Editing a nanobody against ClpS

The target is ClpS from Actinomycetes, an adapter protein that delivers substrates to an ATP-dependent Clp protease. The site consists mainly of two helical stretches and the loop following the first. All structures and binding outcomes here are computed, and none is measured.

Target sequence: MVPWEVVVWNDPVNLMSYVVRVFRTYFGYSQDRATQLMLAVHHDGHAIVATGPRETMEVHAQAMHDYGLWATVRRVAQ

Starting nanobody: QVQLQESGGGLVQPGGSLRLSCAASGLISSRNSMSWYRQAPGKERELVATTGSSGDTVQYADSVKGRFTISRDNAKNTVSLQMNSLKPEDTAVYYCNLKELRGLYEEEYWGQGTQVTVSS

Structure prediction before any mutation:
């Protein structure tokens, strides 16, 4: 299995609270984890929000786009 | 508009296993997360396990890692919690939870709960 990751990138349009709600309701993350990821998006410019098979990460990236978030898929560096 | 029905609770000895199930019905968004929470007498409700819309992203409370497994079947709109190696500390009412985003706002739904009692 070759792991891939979906990366959400910072953008100035979406509210921090909205990003948290997307991470909670789509990925099922706890408030604390969703907030950590949102802060990484805001502070570090991006966050790795999930890892796994390529096709699943592509589904996640499409879902992020449907929510209006900026996301890409990449292979995990080895 | 979403209704959640838990099942599978009961009395079990320490070291035993139970499997909880929760069926969701009603007008459910195609993208949602489902979770199990629990509340013991005199304690605040706590998150036990949660899974995302595709079922691949999971998170567990530290107290249950390695013992509990959450899974979901989107064709049946059900989520399950396999609880192994049960301890008296796991005694609680277990609640099913569904979260979805409607527009910009999170909507949250709860079941009525199912009792799990772990005692000799």
């Amino acid at each position: 299995m070759v792991p891939w990751e979906v990366v959400v990138w910072n953008d100035p349009v979406n509210l921090m609270s909205y990003v948290v709600r997307v991470f909670r309701t789509y990925f099922g993350y706890s408030q604390d984890r969703a907030t950590q990821l949102m802060l990484a998006v805001h502070h570090d410019g991006h966050a790795i929000v999930a890892t796994g098979p390529r096709e699943t990460m592509e589904v996640h990236a499409q879902a992020m786009h449907d929510y209006g978030l900026w996301a890409t898929v990449r292979r995990v560096a080895q | 508009q979403v209704q959640l029905q838990e099942s599978g609770g009961g009395l079990v000895q320490p070291g035993g296993s139970l499997r909880l199930s929760c069926a969701a019905s009603g007008l459910i968004s195609s993208r949602n997360s489902m979770s199990w929470y629990r509340q013991a007498p005199g304690k605040e409700r706590e998150l036990v396990a949660t899974t995302g819309s595709s079922g691949d992203t999971v998170q567990y409370a530290d107290s249950v890692k390695g013992r509990f497994t959450i899974s979901r079947d989107n064709a049946k709109n059900t989520v399950s919690l396999q609880m192994n190696s049960l301890k008296p500390e796991d005694t609680a009412v277990y609640y099913c939870n569904l979260k979805e985003l409607r527009g910009l706002y999170e909507e949250e739904y709860w079941g009525q709960g199912t009792q799990v009692t772990v005692s000799s």

Numbering is sequential along each chain, with no antibody scheme applied. The target's helical stretches span Tyr18 to Phe27 and Thr56 to Tyr67, with Gly28 and Tyr29 in the loop. Edits are always to the nanobody, and each variant is compared with the reference, the best design up to that point.

1. What Gly103→Arg produces is much weaker predicted binding. This CDR3 glycine only grazes target Tyr18, and with arginine the nanobody has no reliable placement. The loop may need glycine's flexibility, or may lack room for a long side chain.

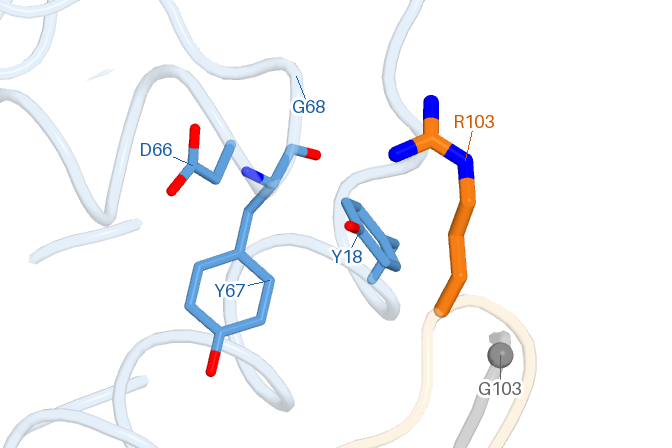
Gly103→Arg overlaid on the reference pose near target Tyr18, Asp66 and Tyr67, with the old side chain gray, the new one orange and target residues blue. Here and below, any dashes link polar atoms that lie close in one sampled model; the discussion ignores those that don't recur across predictions.

2. Note on Ser53→Phe: predicted binding goes down sharply. In CDR2, Ser53 rests against target Tyr26 and shares a backbone-to-backbone hydrogen bond with it. Phenylalanine leaves the pose uncertain, plausibly because a ring cannot fit where the backbones come so close.

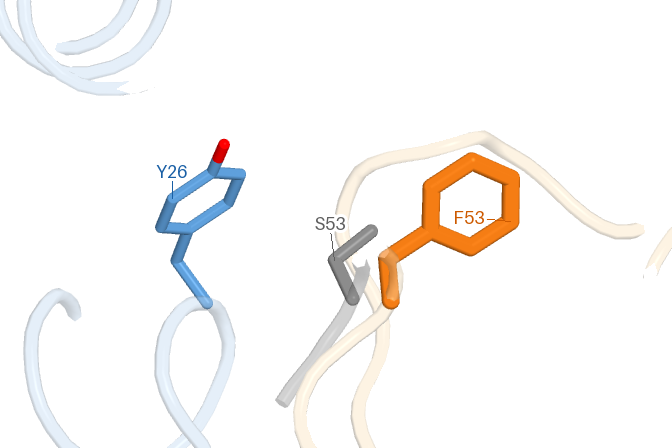
Ser53→Phe beside target Tyr26.

3. Arg31→Gln + Tyr105→Arg is likely an improvement. In CDR1, Gln31 keeps arginine's packing against target Tyr26, Ala63 and Tyr67 but gives up the salt bridge to Asp66. CDR3 position 105 has no lasting target contact before or after. Elsewhere, binder Ser33 and Ser54 gain hydrogen bonds to the target's Thr25 backbone and Tyr26 respectively, while binder Thr50 and Gly52 lose theirs. This variant alone cannot say which edit helps, and both carry forward in the new reference.

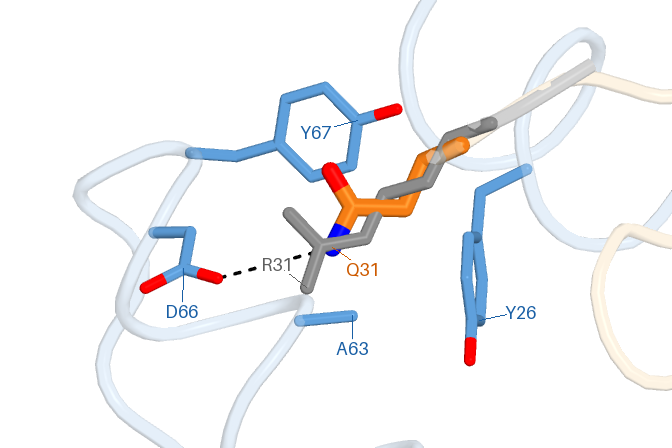
Arg31→Gln among target Tyr26, Ala63, Asp66 and Tyr67.

4. Ser54→Asp + Glu106→Asp produces far weaker binding in the model. Ser54 in CDR2 hydrogen-bonds to target Tyr26, while Glu106 in CDR3 lies against target Arg21 and Thr25 and forms a salt bridge with Arg24. The variant has no dependable pose. Asp106 keeps the charge but shortens its reach, although the added charge at 54 could also be responsible.

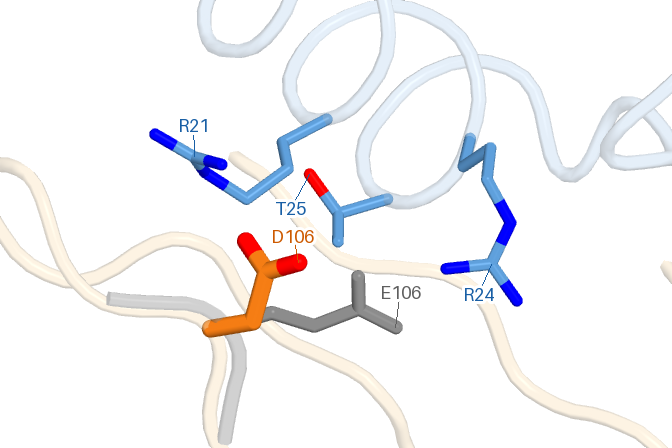
Glu106→Asp overlaid on the reference pose, with target Arg21, Arg24 and Thr25.

5. Note on Leu101→Asn: expected binding drops steeply. Leu101 in CDR3 nestles among target Tyr18, Arg21, Val22, Thr25 and Tyr67, and asparagine yields no convincing complex. A polar amide is probably a poor match for this largely nonpolar patch.

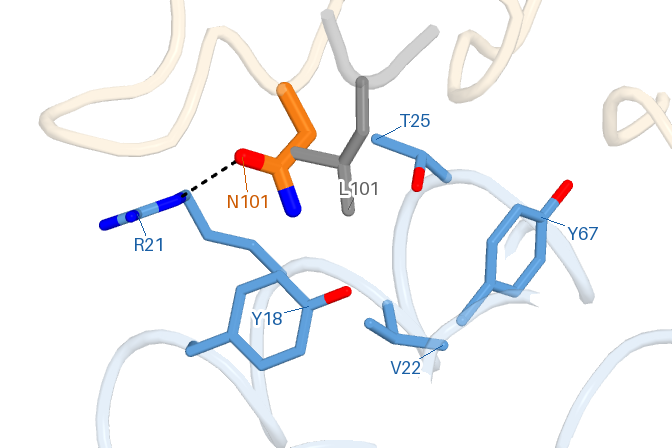
Leu101→Asn with target Tyr18, Arg21, Val22, Thr25 and Tyr67.

6. Gln59→Tyr + Leu101→Asp is likely a major setback, with no settled binding mode. Gln59 in CDR2 lies against target Tyr29 in the reference. Burying a charge in Leu101's place should be costly and could explain the result, so the effect of Tyr59 remains unknown.

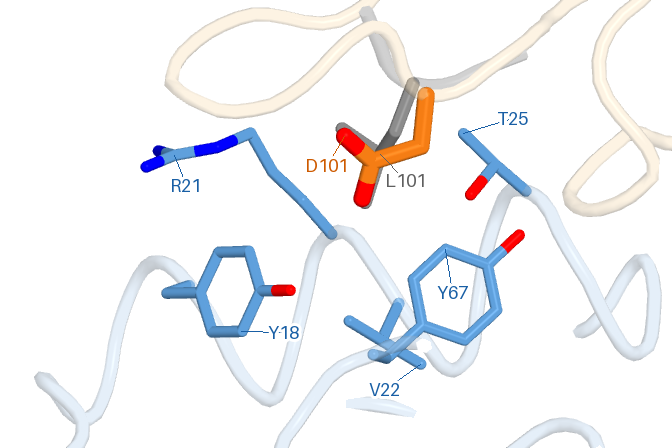
Leu101→Asp overlaid on the reference pose, with target Tyr18, Arg21, Val22, Thr25 and Tyr67.

7. What Asn32→Gln produces is weaker predicted binding, though the complex holds. Asn32 in CDR1 brushes target Thr25 and Tyr26, whereas glutamine brushes only Thr25. Binder Ser54 also loses its hydrogen bond to target Tyr26. The extra methylene may nudge the neighbouring loops, but such light contacts explain little.

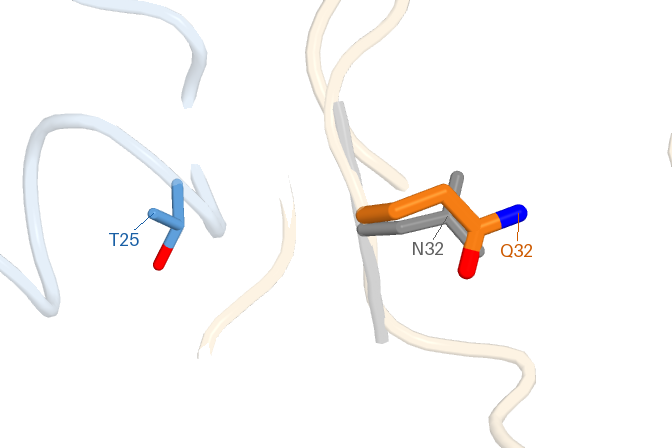
Asn32→Gln next to target Thr25.

8. Note on Thr50→Leu + Lys99→Ser: modelled binding falls a long way. Thr50 in CDR2 just reaches target Gly28, and Lys99 in CDR3 sits near the like-charged target Arg24. Removing that repulsion sounds helpful, yet the variant cannot be placed reliably. Leucine may crowd the target loop, or lysine may support CDR3, and the pair leaves this unresolved.

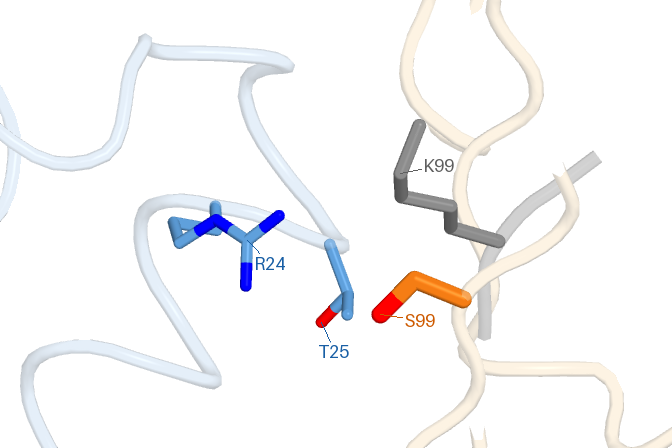
Lys99→Ser near target Arg24 and Thr25.

9. Leu101→Thr + Glu106→Leu is likely a large step backward, and the pose becomes uncertain. Threonine offers less nonpolar surface to the patch around target Val22, while Leu106 cannot form a salt bridge with target Arg24. Either loss could be enough.

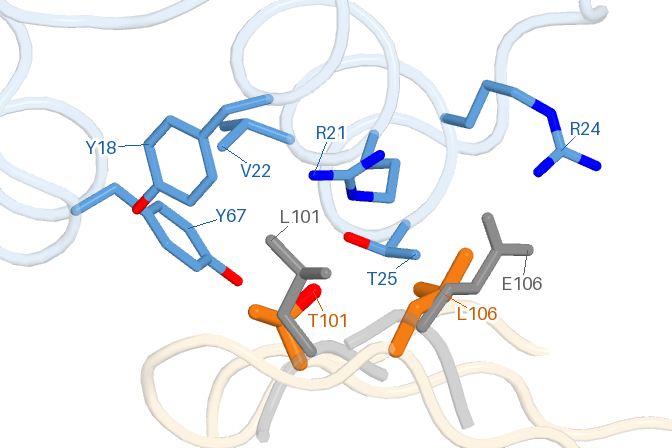
Leu101→Thr + Glu106→Leu overlaid on the reference pose, with target Tyr18, Arg21, Val22, Arg24, Thr25 and Tyr67.

10. Ser53→Arg + Leu101→Ile gives much weaker predicted binding, with no trustworthy pose. Arginine brings bulk to the close approach at target Tyr26, as phenylalanine does. Isoleucine stays hydrophobic but branches nearer the backbone than leucine. Since the edit at 53 may account for everything, this does not rule isoleucine out.

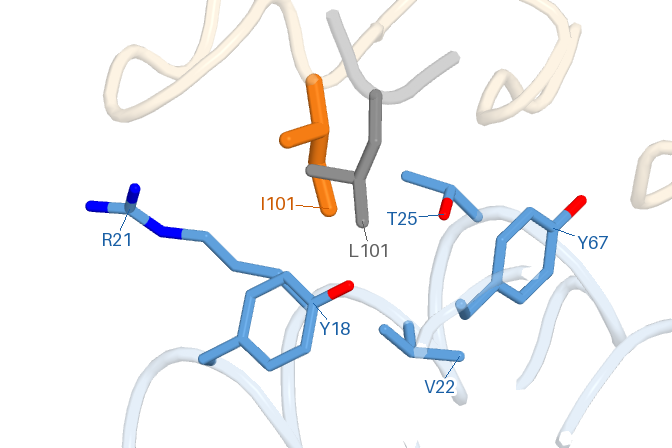
Leu101→Ile among target Tyr18, Arg21, Val22, Thr25 and Tyr67.

11. Note on Ser33→Arg: computed binding goes down heavily. Ser33 in CDR1 hydrogen-bonds to the backbone of target Thr25 through both its side chain and its main chain. With arginine, no clear pose emerges. It probably cannot reproduce that short-range bonding, and it brings positive charge toward target Arg24.

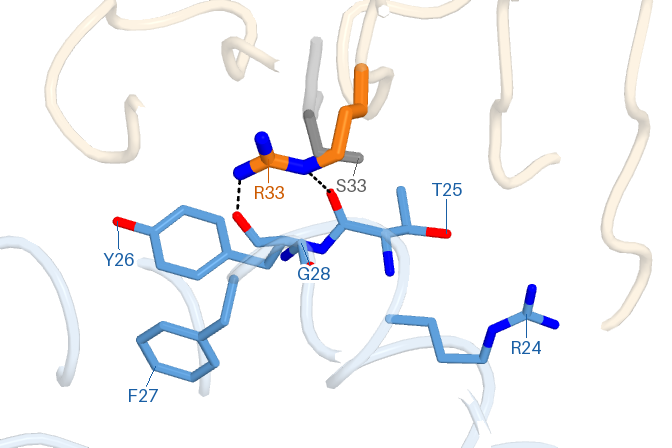
Ser33→Arg beside target Arg24, Thr25, Tyr26, Phe27 and Gly28.

12. Thr51→Met + Ser54→Asn is likely a setback. CDR2 position 51 skims target Phe27 with either side chain. Asn54 lies against target His60 in place of serine's hydrogen bond to Tyr26. Binder Thr50 regains a hydrogen bond to the target's Gly28 backbone, and binder Lys99 settles against target Arg24 and Thr25. Added contacts need not help, especially when they bring like charges together.

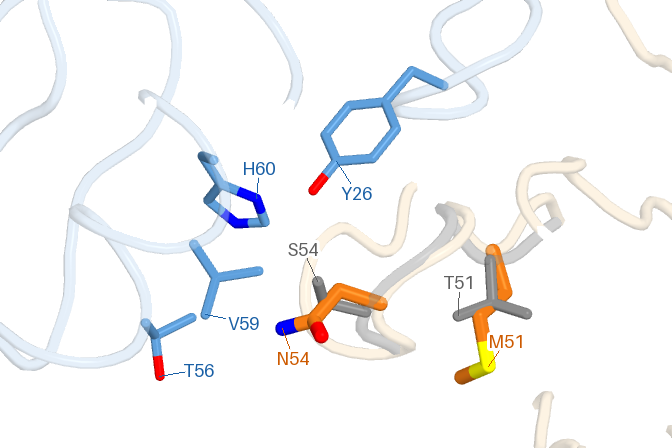
Thr51→Met + Ser54→Asn with target Tyr26, Thr56, Val59 and His60.

13. What Ser54→Arg + Glu106→Asp produces is far weaker predicted binding, although a pose survives. Arg54 trades the hydrogen bond to target Tyr26 for packing against Val59 and His60. Asp106 pairs with target Arg21 instead of Arg24 and loses glutamate's packing, while binder Gly52 regains a backbone bond to target Phe27. Asp106 also appears in variant 4, which casts suspicion on it without isolating it.

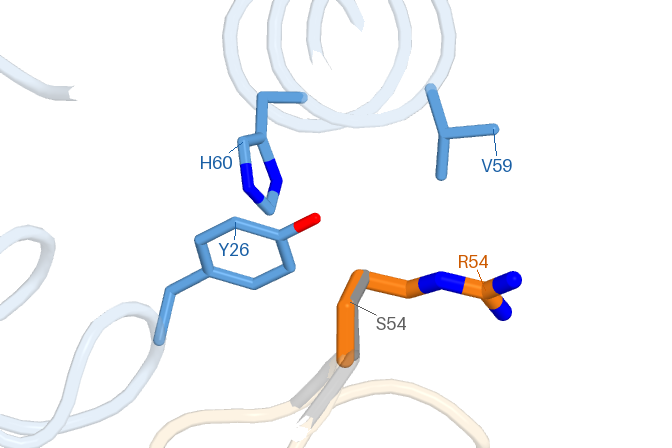
Ser54→Arg with target Tyr26, Val59 and His60.

14. Note on Gln31→Arg: predicted binding goes up. Arginine keeps the packing against target Tyr26, Ala63 and Tyr67 and restores the salt bridge to Asp66, the likely source of the gain. Binder Ser54 loses its hydrogen bond to target Tyr26, so that bond appears dispensable. This becomes the reference, with Arg105 retained, and it points to Tyr105→Arg as the helpful half of variant 3.

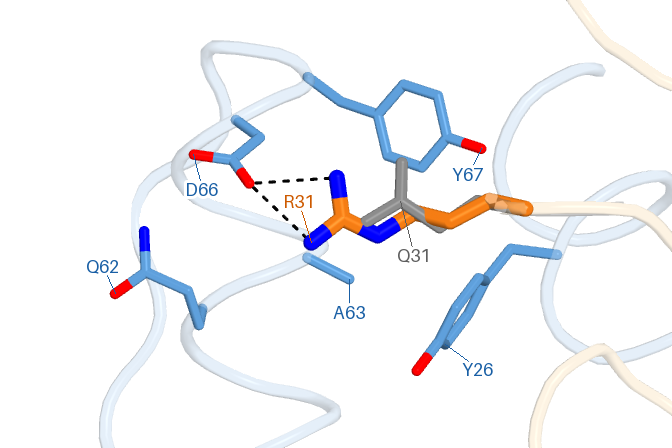
Gln31→Arg among target Tyr26, Gln62, Ala63, Asp66 and Tyr67.

15. Gly52→Arg + Asp56→Ser is likely a severe setback, leaving the complex poorly defined. In CDR2, Gly52 passes lightly over target Tyr26, Phe27 and Gly28, while Asp56 rests on target Thr56 and hydrogen-bonds to His60. Arginine may not fit in glycine's space, and serine may fall short of the histidine.

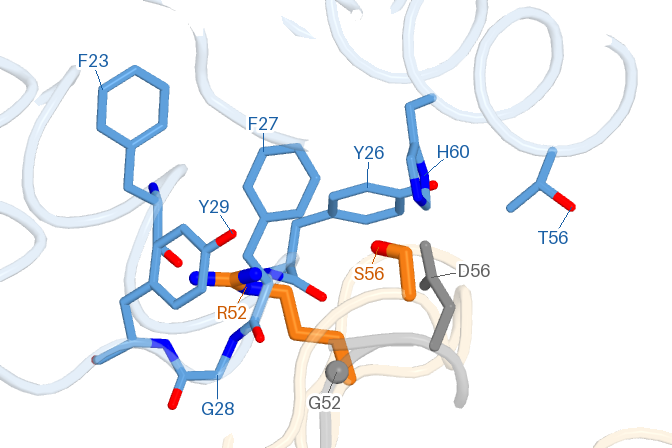
Gly52→Arg + Asp56→Ser overlaid on the reference pose, with target Tyr26, Phe27, Gly28, Thr56 and His60.

16. Ser53→Leu + Glu106→Gln yields much weaker expected binding and no credible pose. Leucine is another larger replacement for the serine against target Tyr26. Glutamine preserves Glu106's length but removes the charge that pairs with target Arg24. The two effects cannot be separated.

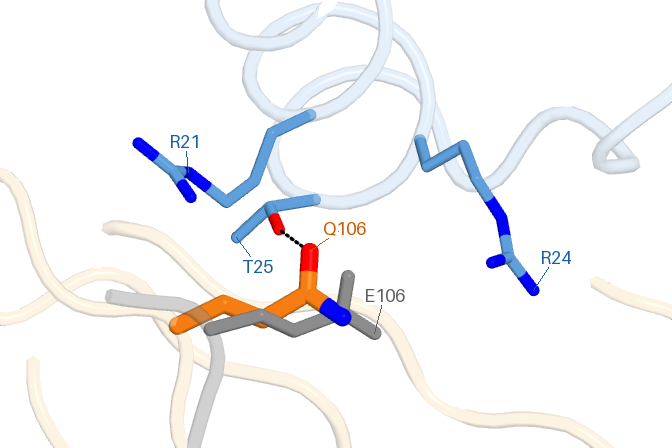
Glu106→Gln near target Arg21, Arg24 and Thr25.

The best design overall is variant 14: QVQLQESGGGLVQPGGSLRLSCAASGLISSRNSMSWYRQAPGKERELVATTGSSGDTVQYADSVKGRFTISRDNAKNTVSLQMNSLKPEDTAVYYCNLKELRGLREEEYWGQGTQVTVSS

It has a confidently modelled interface and is predicted to bind far better than the start, yet differs only by Tyr105→Arg. That residue makes no persistent contact with ClpS, so direct contacts do not explain the gain. An effect on CDR3 conformation is one possibility.

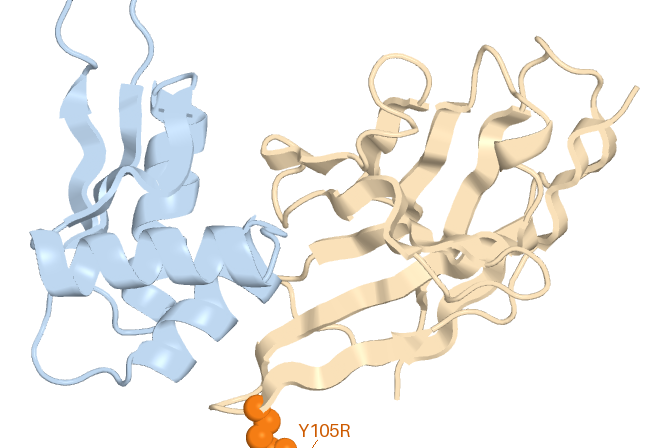
The final complex, with the target pale blue, the nanobody pale orange and the side chain that differs from the start as orange spheres.

For this target, the predictions favor hydrophobic Leu101 in the patch around target Tyr18, Val22 and Tyr67, and long, positive Arg31 reaching target Asp66. They favor small residues where the nanobody meets the target backbone from Arg24 to Gly28, particularly Ser33 and Ser53. In CDR3, they prefer Gly103 to arginine and Arg105 to tyrosine. Glu106 opposite target Arg24, Asp56 at target His60, and Gly52 also look worth keeping, although they change only in paired edits. The things to avoid are polar residues at 101, bulk at 33 or 53, and shortening or neutralizing Glu106.